Side-chain swaps in a minibinder against a bacterial HAD family acid phosphatase

The binder covers a patch of this bacterial HAD family acid phosphatase made up of an exposed helix and the strand and loop beside it. Nonpolar side chains run through the middle of the patch, with charged ones around its rim.

Target sequence: MHKAVIFDIDGTLADSRHRLQYIEQQPKQWDKFFSESLKDRYIPAVYNEYKKHKKAGNKIMILTGRPEVQRTITEEWLYKKDIRYDELYMCPNKLTNTPQHEVKEAVILSLILQYKLIAAYDDNELMKPIYNRLNIPFFLVQNNKIKE

Starting binder, 73 residues: QRLTNLLKIVELFLEDMRSTGTTSPAGVASFEALRTYLLENGGREDDDDDEFDPEEWAENNFGAQYEADRERQ

At the outset, the binder's first helix lies against target P92, K94, L95 and V103. Its second helix covers the target helix from A106 to Q114, and its third meets target L109, I112 and L113. All structures and outcomes here come from computation, with no assay behind them. Each variant is made from the best design so far and compared with it, and every swap is in the binder.

Is the effect of D16V with R70M on predicted affinity positive, negative, or null?

Prediction: Strongly negative. Binder D16, in the first helix, rests on target P92 near the like-charged E68, while binder R70, in the fourth helix, has no lasting contact. The variant cannot be placed reliably on the target, so there are no new contacts to explain the loss or assign it to one swap. The starting design stays.

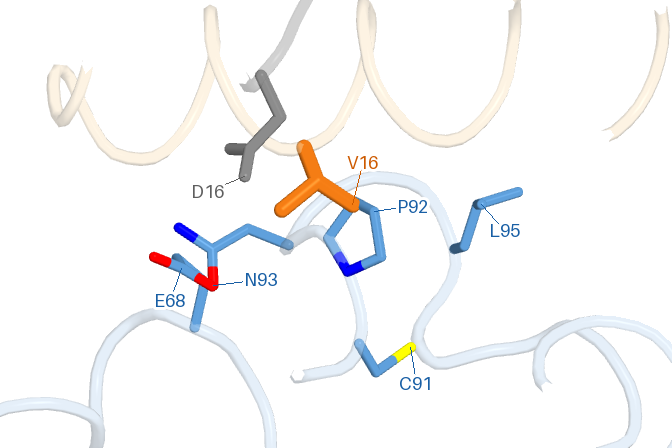
D16V laid onto the earlier design's pose, with the old side chain gray, the new one orange, and target residues including E68, P92 and N93 blue. These views use one predicted model apiece and draw its polar contacts as dashes; some don't hold up in repeat predictions, and the text doesn't count them.

Do T20V and F62Y strengthen the modelled binding to the target?

Prediction: No, binding stays about the same. In the first helix, valine 20 settles against target E68, which threonine only grazed. In the third, tyrosine 62 loses the contact phenylalanine made with target L113. Binder F13 and M17 also let go of target L95 and Y89, respectively. Gains and losses may offset each other, and neither swap is kept.

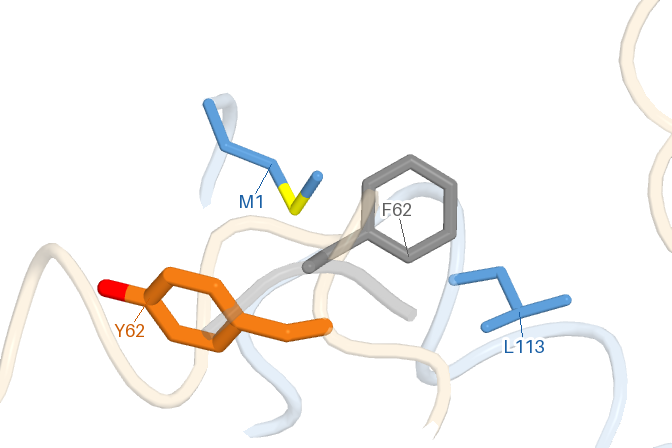
F62Y, shown with target M1 and L113.

Does the F31M variant show enhanced predicted affinity over the best design so far?

Prediction: Yes, enhanced. Phenylalanine 31, in the second helix, touches target A106, V107 and S110, and methionine retains V107 and S110. Binder L34 now covers target A106 and binder I9 reaches target T98, though binder F13 leaves target L95. A flexible, still nonpolar side chain may let its neighbours settle more comfortably. F31M is carried forward.

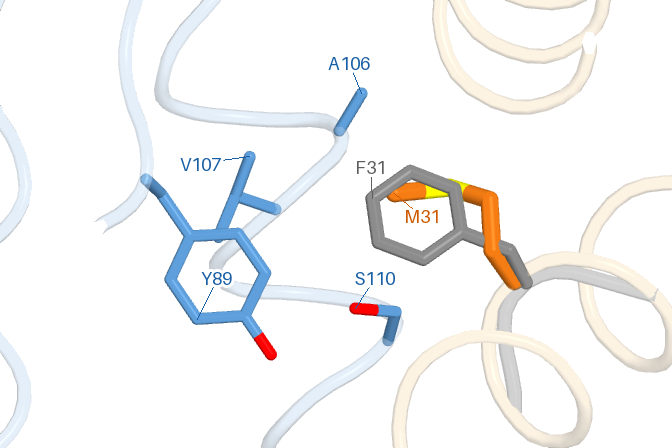
F31M among target Y89, A106, V107 and S110.

Is the effect of S30R with E55D on computed affinity positive, negative, or null?

Prediction: Positive. Serine 30, in the second helix, lies against target S110, L113 and Q114 and hydrogen-bonds to Q114. Arginine keeps all this and adds a salt bridge to target E87, a hydrogen bond to Y89 and packing against L111. Binder position 55, in the third helix, only skims the target before and after. Elsewhere, binder T22 gains a hydrogen bond to target E68, while binder S24 and A26 lose backbone hydrogen bonds. Arginine's reach and charge plausibly help, but the swaps are not separated. Both are kept.

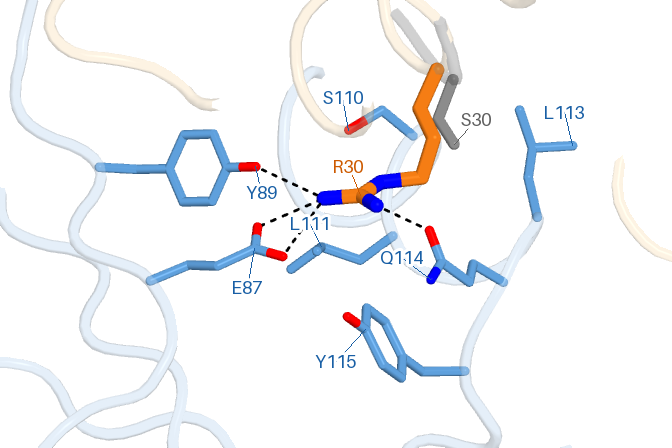
S30R with target E87, Y89, L111 and Q114.

Do L6V and F13W strengthen the predicted binding?

Prediction: No, binding gets much weaker. In the first helix, valine 6 gives up leucine's contact with target A106 and merely brushes E105 and L109. Tryptophan 13 stays on target P92 but trades V103 and V107 for Y89. New hydrogen bonds form nearby, yet binder I9 and M17 lose packing. A poorer fit to the nonpolar centre is a likely cause, through either swap or both. The pair is dropped.

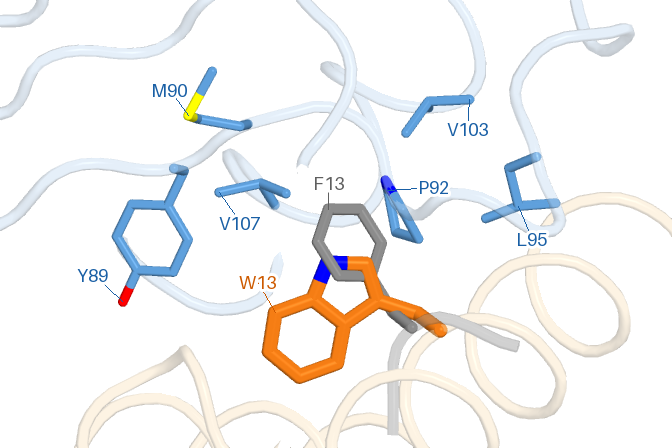
F13W with target Y89, P92, V103 and V107.

Does the variant with L12Q and M31Y show enhanced modelled affinity?

Prediction: No, greatly diminished. Leucine 12, in the first helix, touches target L95, and glutamine adds P92 and K94. Tyrosine 31 keeps target S110 but exchanges V107 for Y89. The binder shifts, and its D16 leaves target P92. Both swaps bring polar groups to largely nonpolar surfaces, which may cost more than the new contacts repay. Neither is kept.

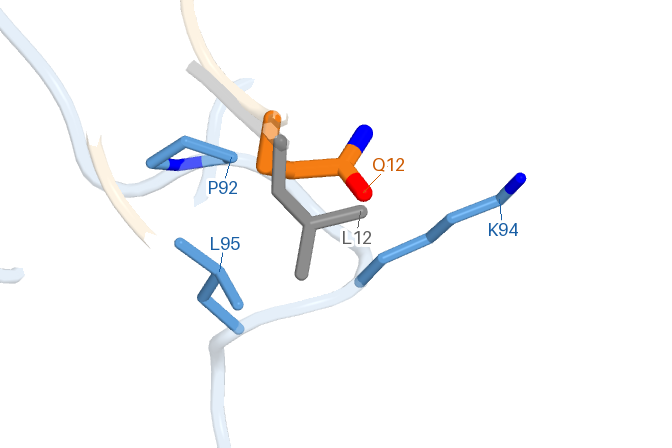
L12Q beside target P92, K94 and L95.

Is the effect of T22H with A58V on predicted affinity positive, negative, or null?

Prediction: Positive. In the loop after the first helix, threonine 22 hydrogen-bonds to target E68 and leans on R71. Histidine, whose ring can both donate and accept hydrogen bonds, keeps these contacts and also bonds to R71. In the third helix, valine 58 sits against target I112, which alanine scarcely reached. Either change could account for the gain, and both are carried forward.

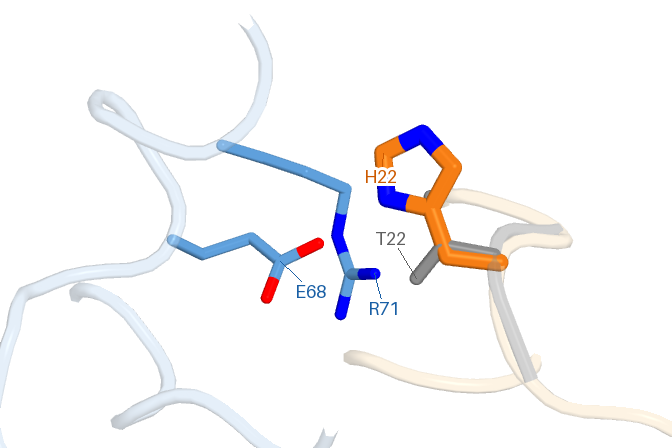
T22H beside target E68 and R71.

Does R2Q strengthen the computed binding to the target?

Prediction: No, binding stays about the same. Arginine 2, at the start of the first helix, forms a salt bridge with target E105 but also lies near the positive R133. Glutamine holds no lasting contact, and the binder shifts. Removing an attraction along with a repulsion may leave little net change. Arginine stays.

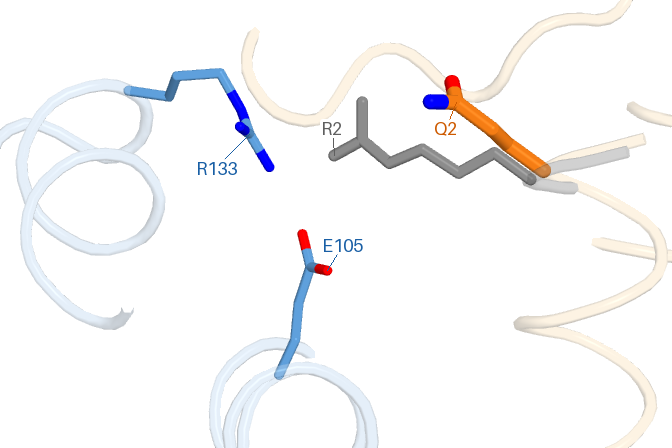
R2Q, shown with target E105 and R133.

Does the F62G variant show enhanced predicted affinity over the best design so far?

Prediction: No, comparable. Phenylalanine 62 lies against target M1 and L113. With glycine those contacts vanish and the binder moves. The ring seems to contribute little, perhaps because binder R30 and W57 also cover target L113 in the best design so far. The swap is not adopted.

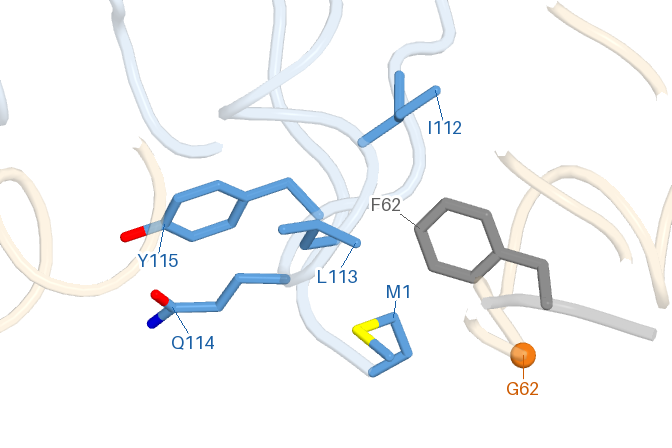
F62G, shown with target M1, I112 and L113.

Is the effect of R30E on modelled affinity positive, negative, or null?

Prediction: Negative, by a wide margin. Glutamate still hydrogen-bonds to target Y89 and touches S110 and Q114, but it loses the salt bridge to E87, the hydrogen bond to Q114 and the packing against L111 and L113. The binder shifts, and renewed bonds from its S24 to target E87 do not compensate. This lone swap suggests that the site suits a long, positive side chain far better than an acidic one. R30 stays.

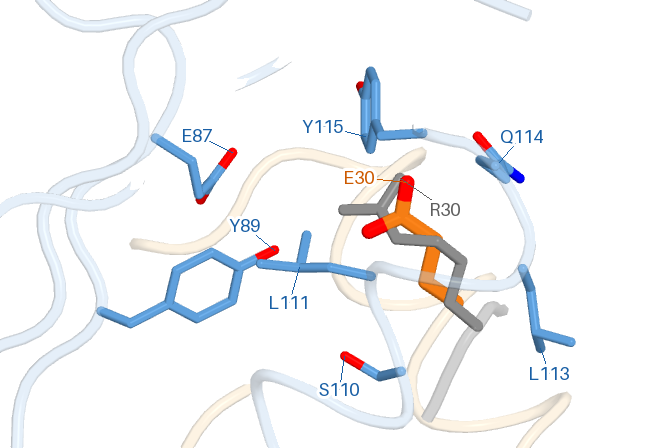
R30E with target E87, Y89, S110 and Q114.

Does D16E strengthen the predicted binding?

Prediction: No, binding is about the same. The longer glutamate keeps the contact with target P92, leans on E68 and hydrogen-bonds to N93, including its backbone. Its negative charge remains near that of target E68, which might limit the benefit, but the contacts do not settle why nothing is gained. D16 stays.

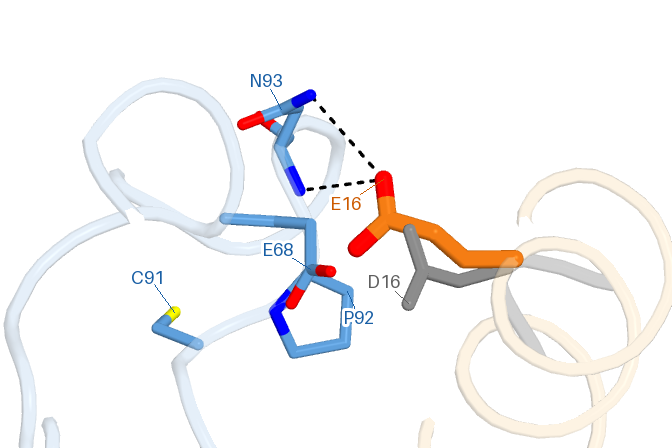
D16E beside target E68, P92 and N93.

Does the M31K variant show enhanced computed affinity?

Prediction: No, sharply diminished. Methionine 31 nestles against target V107 and S110, whereas the lysine variant yields no dependable arrangement of the complex. A reasonable inference is that this spot cannot accommodate a charge, which would have to shed water beside a nonpolar surface. M31 stays.

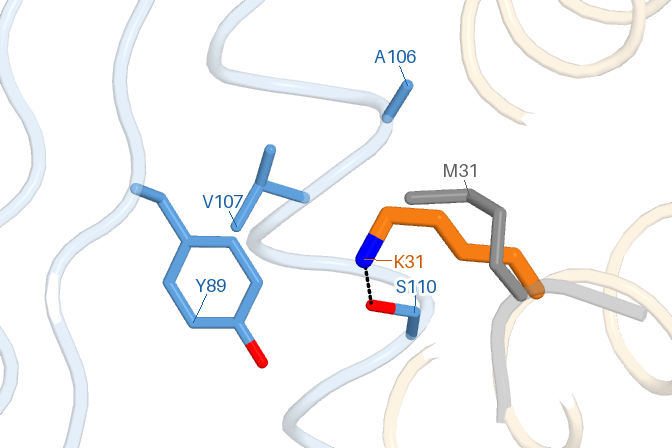
M31K, shown with target Y89, A106, V107 and S110.

Is the effect of L6F with I9V on predicted affinity positive, negative, or null?

Prediction: Negative. In the first helix, phenylalanine 6 extends leucine's contact with target A106 to E105 and L109. Valine 9, a carbon smaller than isoleucine, keeps target L95 but loses T98 and E102. That lost reach may be the cost, or the larger ring may fit poorly despite touching more. Both swaps are discarded.

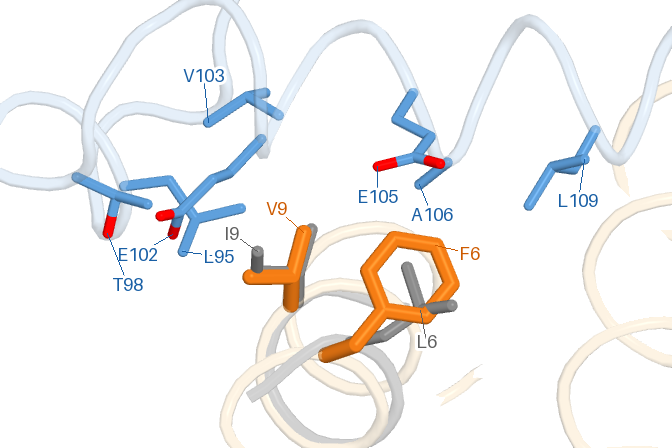
I9V and L6F with target L95, T98, E102, E105, A106 and L109.

Do L12I and R70N strengthen the modelled binding?

Prediction: No, binding stays about level. Isoleucine 12 preserves leucine's nonpolar contact with target L95 and adds K94. Asparagine 70 loses the contact arginine now makes with target N135. Both effects may be small, or they may cancel. Neither swap is kept.

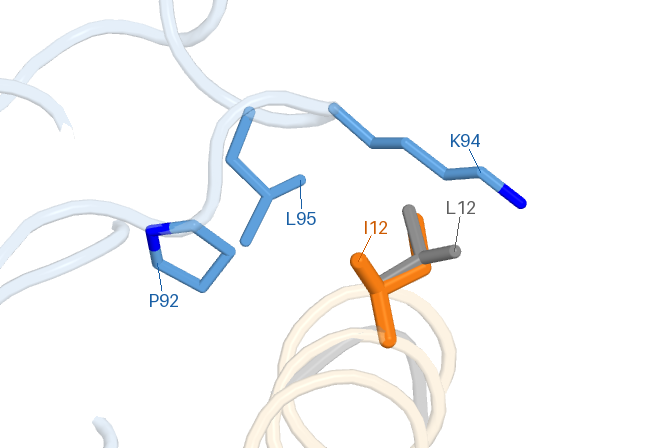
L12I beside target P92, K94 and L95.

Does the variant with L12A and D16E show enhanced predicted affinity?

Prediction: No, comparable. Alanine 12 still touches target L95 and also meets K94. Glutamate 16 again lies against target E68 and P92 and hydrogen-bonds to N93, while binder I9 and F13 gain contacts on the target helix. Since D16E alone changes little, position 12 appears not to need leucine's bulk. The best design so far stands.

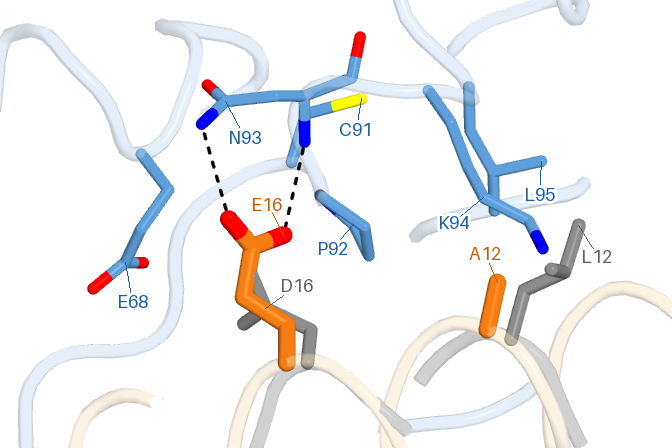
D16E and L12A with target E68, P92, N93, K94 and L95.

Is the effect of W57F with V58W on computed affinity positive, negative, or null?

Prediction: Null. Tryptophan 57, in the third helix, covers target L109, I112 and L113 and hydrogen-bonds to the L109 backbone. Phenylalanine there hardly reaches L113, but the binder shifts and the new tryptophan 58 covers the same patch. One large ring seems to stand in for the other. The pair is not adopted.

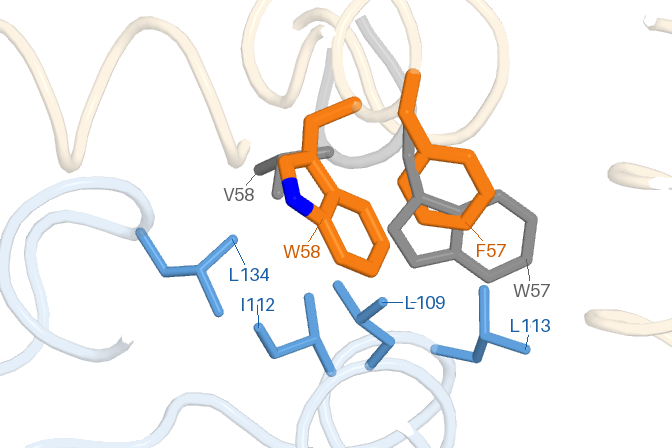
W57F and V58W with target L109, I112, L113 and L134.

Does M31F strengthen the predicted binding to the target?

Prediction: No, binding stays about the same. Phenylalanine keeps target V107 and S110 and regains A106, which binder L34 gives up, while binder L6 and F13 add packing. Methionine's earlier advantage does not reappear, so it may depend on the surrounding residues, several of which have since changed. M31 stays.

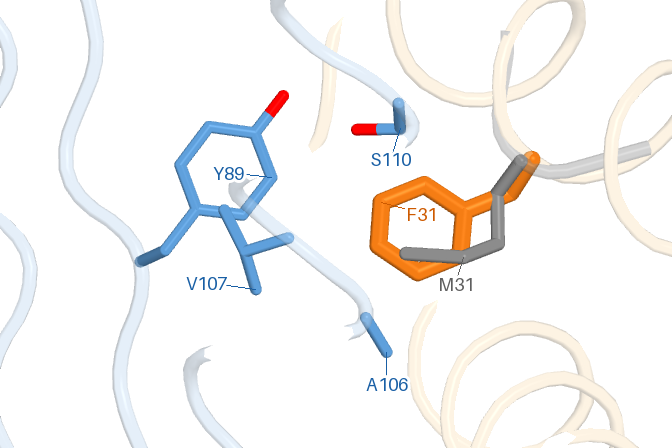
M31F among target Y89, A106, V107 and S110.

The best design overall carries T22H, S30R, F31M, E55D and A58V. It is predicted to bind far better than the starting design, and its interface is modelled with confidence.

Final binder sequence: QRLTNLLKIVELFLEDMRSTGHTSPAGVARMEALRTYLLENGGREDDDDDEFDPDEWVENNFGAQYEADRERQ

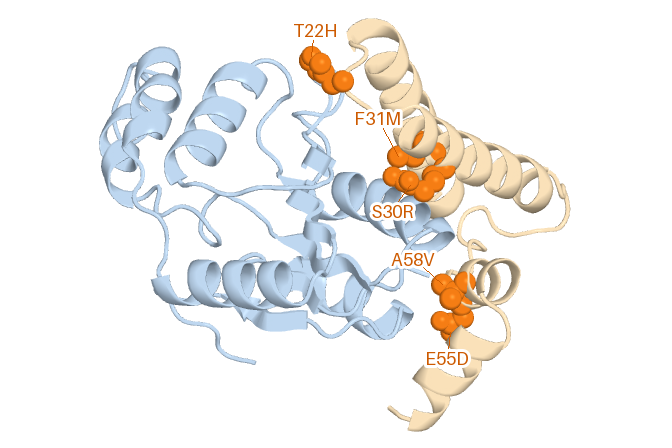
The whole final complex, with the target pale blue, the binder pale orange, and side chains that differ from the start as orange spheres.

Against this target, the predictions favor a nonpolar core with well-matched polar partners at the rim. The clearest preferences lie in the binder's second helix: arginine at 30, reaching target E87, Y89 and Q114, and methionine or phenylalanine at 31, against target V107. Evidence from paired swaps supports keeping binder L6, I9 and F13 on the central surface, with histidine at 22 bonding to target E68 and R71 and valine at 58 against target I112. A tryptophan can cover target L109, I112 and L113 from either position 57 or 58. Binder positions 2 and 62 appear forgiving, position 12 accepts other aliphatic side chains, and position 16 takes either acid.

The predictions disfavor glutamate at 30 and lysine at 31 most directly. They also count against D16V with R70M, L6V with F13W, L12Q with M31Y, and L6F with I9V, without singling out either member of a pair. Added contacts alone do not reliably raise predicted affinity, so each is best weighed against the packing and charge pairing it disturbs.